Q: The target is a transcriptional regulator of the Spx/MgsR family: MIKFYGYKRCSTSRKAQKWFDDHHIKYEFQDLVAVPPKKEDLIKWLTAYQNRGLRYFFNTSGQHYRAQNLKEKIPTMTIAQAAELMANDGKLIKRPLVVDEKHLTCGFKEDIYKETWLQK

The starting binder is a nanobody: EVQLLESGGGEVQPGGSLRLSCAASGFTVSDSFMSWYRQAPGKQREWVSVIMAGGLINYAESVKGRFTISRDNAKNTLYLQMSSLRAEDTAVYYCAKLDVSGSNEEYYWGQGTLVTVKP

A model of the two together, with the target as the first chain:
Amino acid sequence: MIKFYGYKRCSTSRKAQKWFDDHHIKYEFQDLVAVPPKKEDLIKWLTAYQNRGLRYFFNTSGQHYRAQNLKEKIPTMTIAQAAELMANDGKLIKRPLVVDEKHLTCGFKEDIYKETWLQK
Amino acid sequence: EVQLLESGGGEVQPGGSLRLSCAASGFTVSDSFMSWYRQAPGKQREWVSVIMAGGLINYAESVKGRFTISRDNAKNTLYLQMSSLRAEDTAVYYCAKLDVSGSNEEYYWGQGTLVTVKP
């Protein structure tokens, strides 16, 4: 089951969701801001995808990211600290966050989506 | 009681290969978040690879393409196949199990197995 953590007021999330619908890919939608992912799930994902770095998961263009100066904090931030911030503020998470048992993407790029989500 | 017992370390030349094993007891490897870490002399312990219950596998960039994590469910054992070994791969290698419950996270560690890559 693919989980699609999106935000309907975000054009990138809508574009990604349309791409899934156009390709007839089934997913479960969850509003990233109203019901962010649980801290325990974020810890597992941030740990499993450590090679991407913490910045990959943050909405770096967002006001909540900039207001907290997170760019300067990331080099010393632990995974548990990042997960706590994201679980308490879904606006900090780069959207859409799309995840299943073997894959995870943040944001939308069509070439990445073709490679990641069209393979069974 | 969770126990992790690493083996398979040793001395190897650059470009060589080794297979590390981690025999687990007290839990099921295939249902768990399992990782390999390593600690070089004078350095902090660093993440190497992960395999999750659902079969997700990932690697640190420094080892991608050279190391392969796998598991044998019948033997309840985690493996790390290492190839094209380099001097910078010299370290004590640790098998780890990550438990996350609510806000709590806990790592269970093995005792480690030494890998030495010598010229």

A: All structures and binding effects here are computed predictions, not laboratory measurements.

Q: Numbering each chain sequentially, the first trial gives the binder arginine in place of Gly54, which grazes target Glu101 and Lys102, and asparagine in place of Val100, which rests against target Glu40, Ile43 and Lys44. Which way does binding move?

A: Predicted binding deteriorates sharply, with no reliable pose. Losing valine's nonpolar contact or crowding position 54 could be responsible.

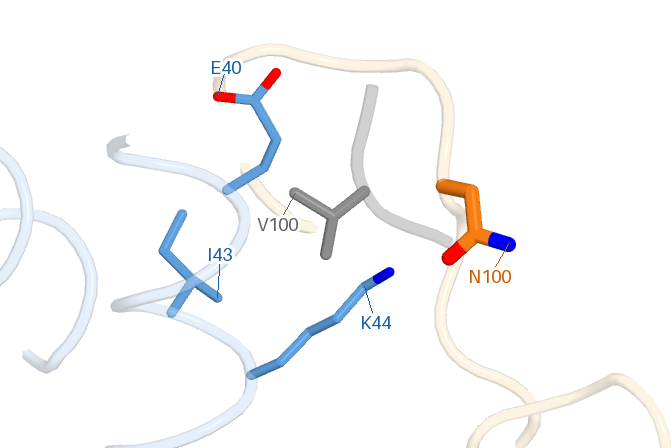
Asparagine (orange) in place of Val100 (gray), overlaid on the template's pose beside target Glu40, Ile43 and Lys44 (blue). Throughout, dashed lines are the polar contacts of just the one model drawn; the discussion ignores those that don't recur across predictions.

Q: Glutamine in place of Met52, which leans on target Lys44: keep or toss?

A: Toss; modelled binding is far worse than for the template, the best design so far. No dependable pose emerges. Glutamine is similar in size, suggesting that polarity is the problem.

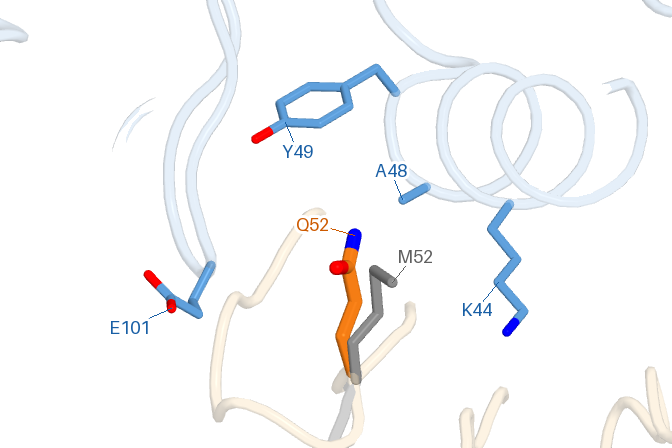
Glutamine in place of Met52, overlaid near target Lys44, Ala48 and Tyr49.

Q: Leu56 contacts target Tyr49 and Lys102, and Gly102's backbone hydrogen-bonds to target Glu40. Would glutamine in place of Leu56 and leucine in place of Gly102 strengthen binding?

A: No, it is predicted to weaken greatly, leaving the binder's placement uncertain. An amide may cover the target's tyrosine poorly, though neither replacement is isolated.

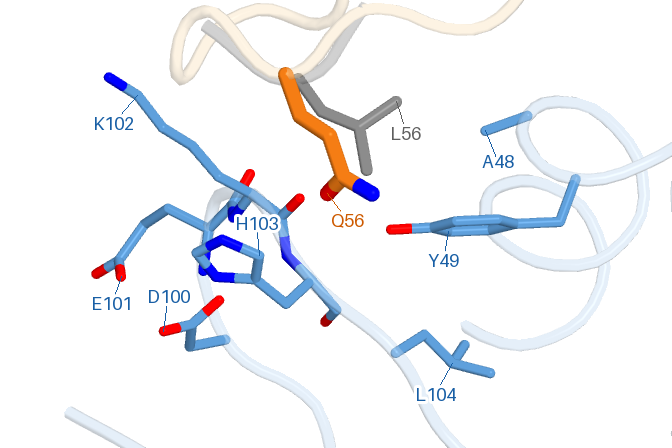
Glutamine in place of Leu56, overlaid near target Tyr49 and Lys102.

Q: With tyrosine in place of Met52, against target Lys44, and isoleucine in place of Glu105, which brushes target Ile43 and Ala80, does the binder retain less affinity?

A: Yes, far less is expected, and the pose is unresolved. A rigid ring may not fit where flexible methionine does, but isoleucine could contribute.

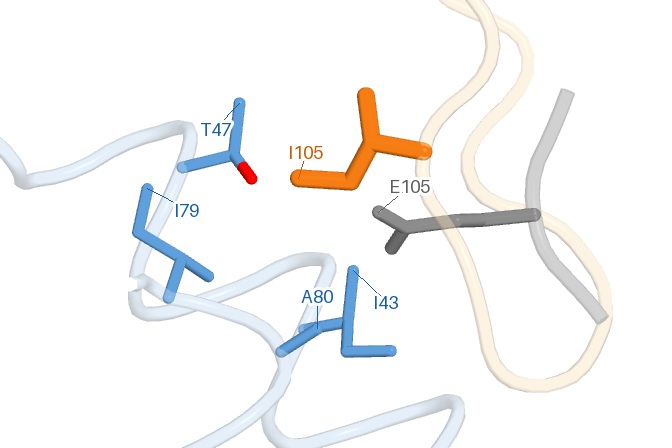
Isoleucine in place of Glu105, with target Ile43, Ile79 and Ala80.

Q: Ser103, in CDR3, only skims target Lys39. How does tryptophan in place of Ser103 shift affinity?

A: Steeply downward, by prediction. There is no trustworthy pose, but the loop plausibly lacks room for so large a ring.

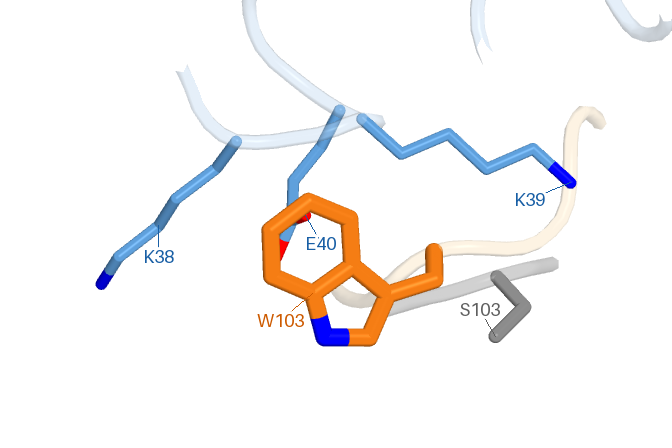
Tryptophan in place of Ser103, overlaid near target Lys38, Lys39 and Glu40.

Q: Gly55 grazes target Lys102, and Leu98 sits against target Thr47. Is alanine in place of each an upgrade?

A: No, a large computed downgrade, without a settled pose. Shortening leucine may uncover the threonine, or the CDR2 turn may need glycine's flexibility.

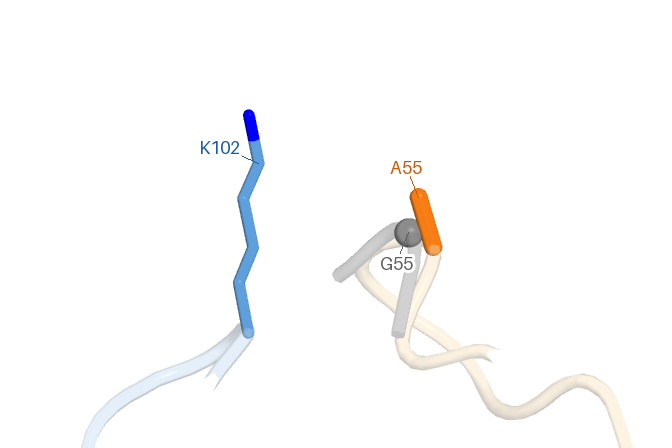
Alanine in place of Gly55, beside target Lys102.

Q: Val50 meets target Ala48, while Gly102's backbone bonds to target Glu40. What follows from isoleucine in place of Val50 and asparagine in place of Gly102?

A: Modelled binding deteriorates badly, and the contacts cannot be read reliably. An extra methyl group might overfill a snug fit, or asparagine might distort CDR3.

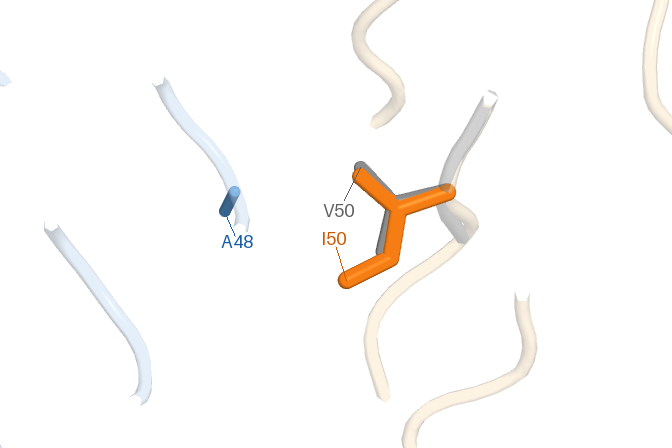
Isoleucine in place of Val50, overlaid beside target Ala48.

Q: Tyr59 brushes target Asn51, and Ser101 has no lasting target contact. Keep or toss phenylalanine in place of Tyr59 with glutamate in place of Ser101?

A: Keep; predicted binding improves greatly, and both enter the template. Neither gains a contact, although binder Leu56 now reaches target His103, and binder Asn58 meets target Tyr49. CDR2 may settle more closely, but the contacts do not reveal which replacement helps, or why.

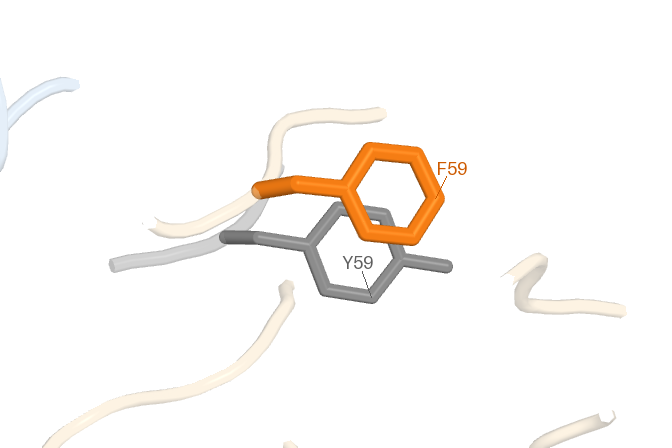
Phenylalanine in place of Tyr59, with no target residue near enough to draw.

Q: Gly54 skims target Glu101 and Lys102, while Ile57 makes no consistent contact. Would tyrosine in place of Gly54 and proline in place of Ile57 strengthen binding?

A: No, it is expected to weaken severely, with no clear pose. Both restrict backbone geometry, so either could misshape CDR2.

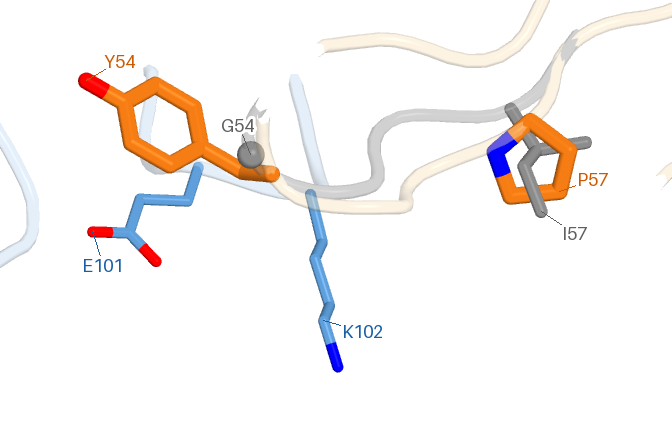
Tyrosine in place of Gly54 and proline in place of Ile57, overlaid near target Glu101 and Lys102.

Q: Leu56 contacts target Tyr49, Lys102 and His103 and shares a backbone hydrogen bond with target Glu101. Asn58 touches target Tyr49 and hydrogen-bonds to the target's Asn51 and Ala48 backbone. Do histidine in place of Leu56 and isoleucine in place of Asn58 leave less affinity?

A: Yes, much less is predicted, and the placement is unreliable. Isoleucine's side chain cannot hydrogen-bond, and histidine is more polar than leucine; either may matter.

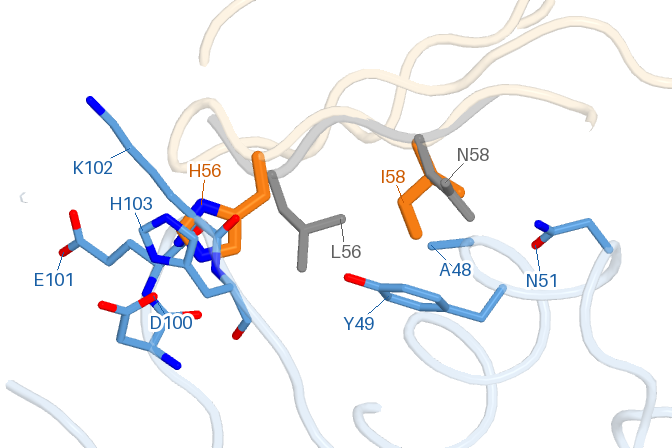
Histidine in place of Leu56 and isoleucine in place of Asn58, overlaid near target Tyr49, Asn51 and Lys102.

Q: Phe33, in CDR1, lies across target Lys44, Thr47 and Ala48; Gly55 grazes target Glu101 and Lys102. Where does affinity go with proline in place of Phe33 and alanine in place of Gly55?

A: Far downward in the prediction, with no convincing pose. Removing the ring probably uncovers the target helix, though this alanine also appears in an earlier losing pair.

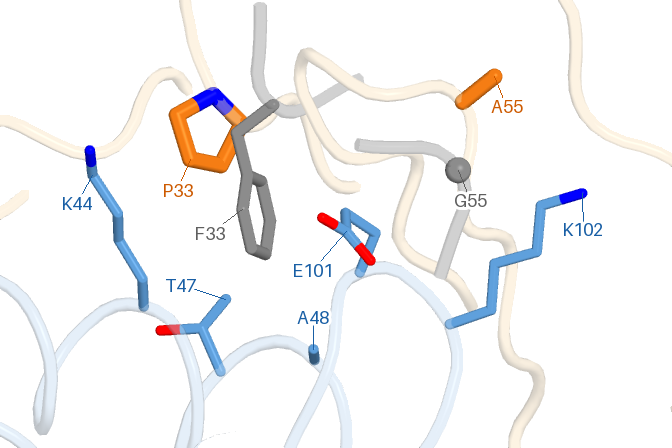
Proline in place of Phe33 and alanine in place of Gly55, with target Lys44, Thr47, Ala48 and Lys102.

Q: Ser103 has no stable target contact in this template. Is glycine in place of Ser103 an upgrade?

A: Yes, a predicted upgrade, and it joins the template. Its backbone hydrogen-bonds to target Lys39. Dropping the side chain may let the loop bend closer, consistent with tryptophan's poor showing here.

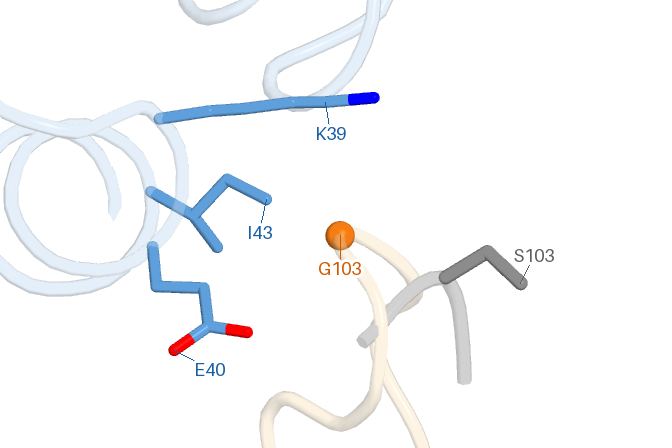
Glycine in place of Ser103, with target Lys39, Glu40 and Ile43.

Q: Leu56 nestles among target Tyr49, Lys102 and His103, and Glu105 now rests on target Ile43. How does binding respond to tryptophan in place of Leu56 and valine in place of Glu105?

A: Computed binding deteriorates heavily, and no pose is dependable. Tryptophan may be too bulky for leucine's niche, or valine's branching may disturb CDR3.

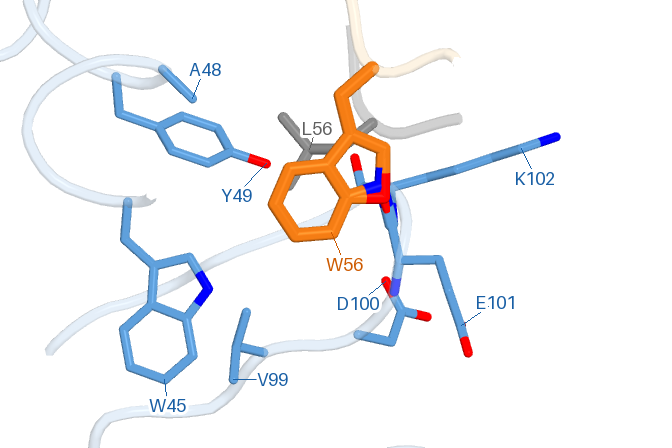
Tryptophan in place of Leu56, with target Trp45, Tyr49 and Lys102.

Q: Keep or toss leucine in place of Asn104, which holds no steady contact, with methionine in place of Glu105, against target Ile43?

A: Keep; modelled binding improves, and the template takes both. The new leucine still lacks a steady partner, while methionine contacts target Ile43 and Ile79. A flexible nonpolar chain plausibly suits those isoleucines better than a charged one, though the credit cannot be divided.

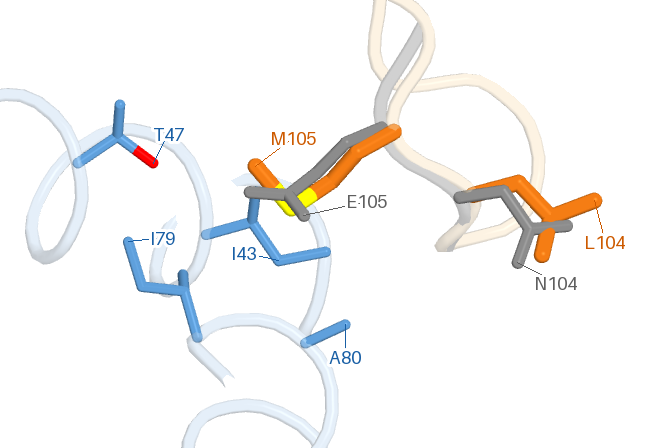
Leucine in place of Asn104 and methionine in place of Glu105, with target Ile43 and Ile79.

Q: Gly54 brushes target Glu101 and Lys102, and Gly102 now only grazes target Glu40. Would alanine in place of Gly54 and leucine in place of Gly102 strengthen binding?

A: No, predicted binding weakens greatly. Alanine presses against target Glu101, and leucine still just skims target Glu40. Binder Met52 loses the template's contacts with target Trp45 and Ala48, and binder Leu56 loses target His103. The added methyl may push CDR2 outward, but leucine could share the blame.

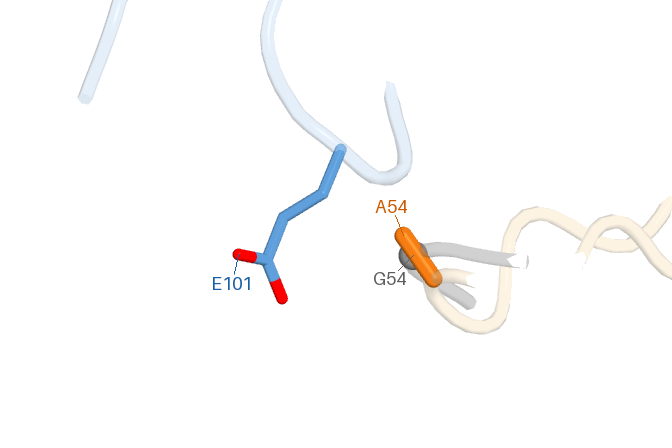
Alanine in place of Gly54, beside target Glu101.

Q: Phe33 covers target Lys44, Thr47 and Ala48, and Asn58 engages target Ala48, Tyr49 and Asn51. Is less affinity retained with glutamine in place of Phe33 and tyrosine in place of Asn58?

A: Yes, far less is expected, with the pose undetermined. Lost aromatic packing or disrupted hydrogen bonds could each explain it.

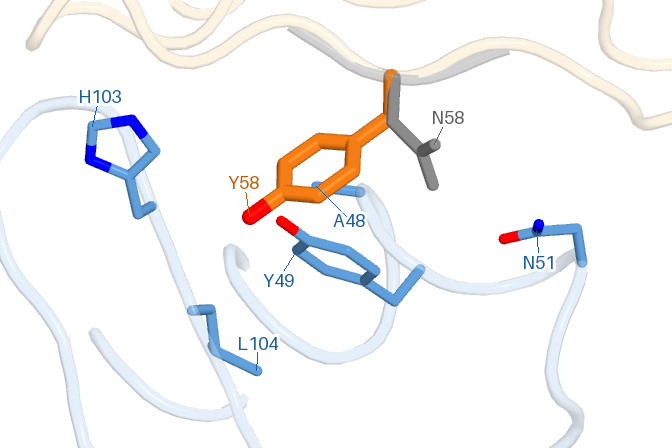
Tyrosine in place of Asn58, overlaid near target Ala48, Tyr49 and Asn51.

Q: Which design is best overall?

A: This one: EVQLLESGGGEVQPGGSLRLSCAASGFTVSDSFMSWYRQAPGKQREWVSVIMAGGLINFAESVKGRFTISRDNAKNTLYLQMSSLRAEDTAVYYCAKLDVEGGLMEYYWGQGTLVTVKP

It carries phenylalanine in place of Tyr59, glutamate in place of Ser101, glycine in place of Ser103, leucine in place of Asn104 and methionine in place of Glu105. Its predicted binding is far better than the starting design's, with a confidently modelled interface.

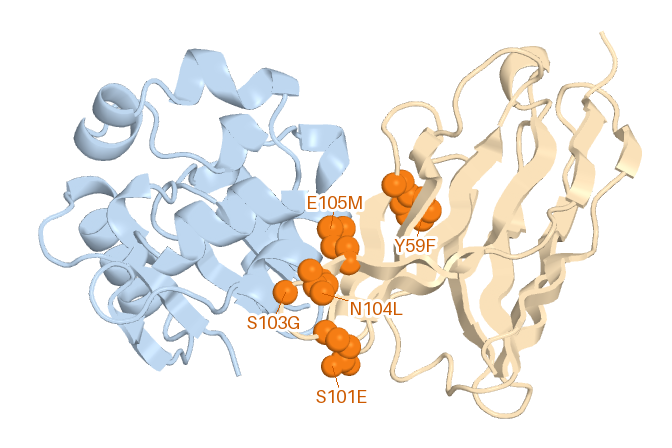
The final complex, with the target pale blue, the binder pale orange and changed side chains as orange spheres.

Q: What does this target want from a binder?

A: The predictions favor nonpolar side chains along its helical face: the binder's aromatic Phe33 and Trp47, aliphatic Val50, Leu98 and Val100, and flexible Met52 and Met105. Binder Leu56 supplies a medium-sized nonpolar group beside target Tyr49, Lys102 and His103. Polar Asn58 and Glu61 hydrogen-bond to target Asn51, and Gly103's backbone reaches target Lys39 and Glu40.

They disfavor glutamine at binder position 52 and bulk at 103. On paired evidence only, they also favor keeping the binder's glycines at 54, 55 and 102, avoiding proline at 33 and 57, and preserving the size and polarity of its central contact residues.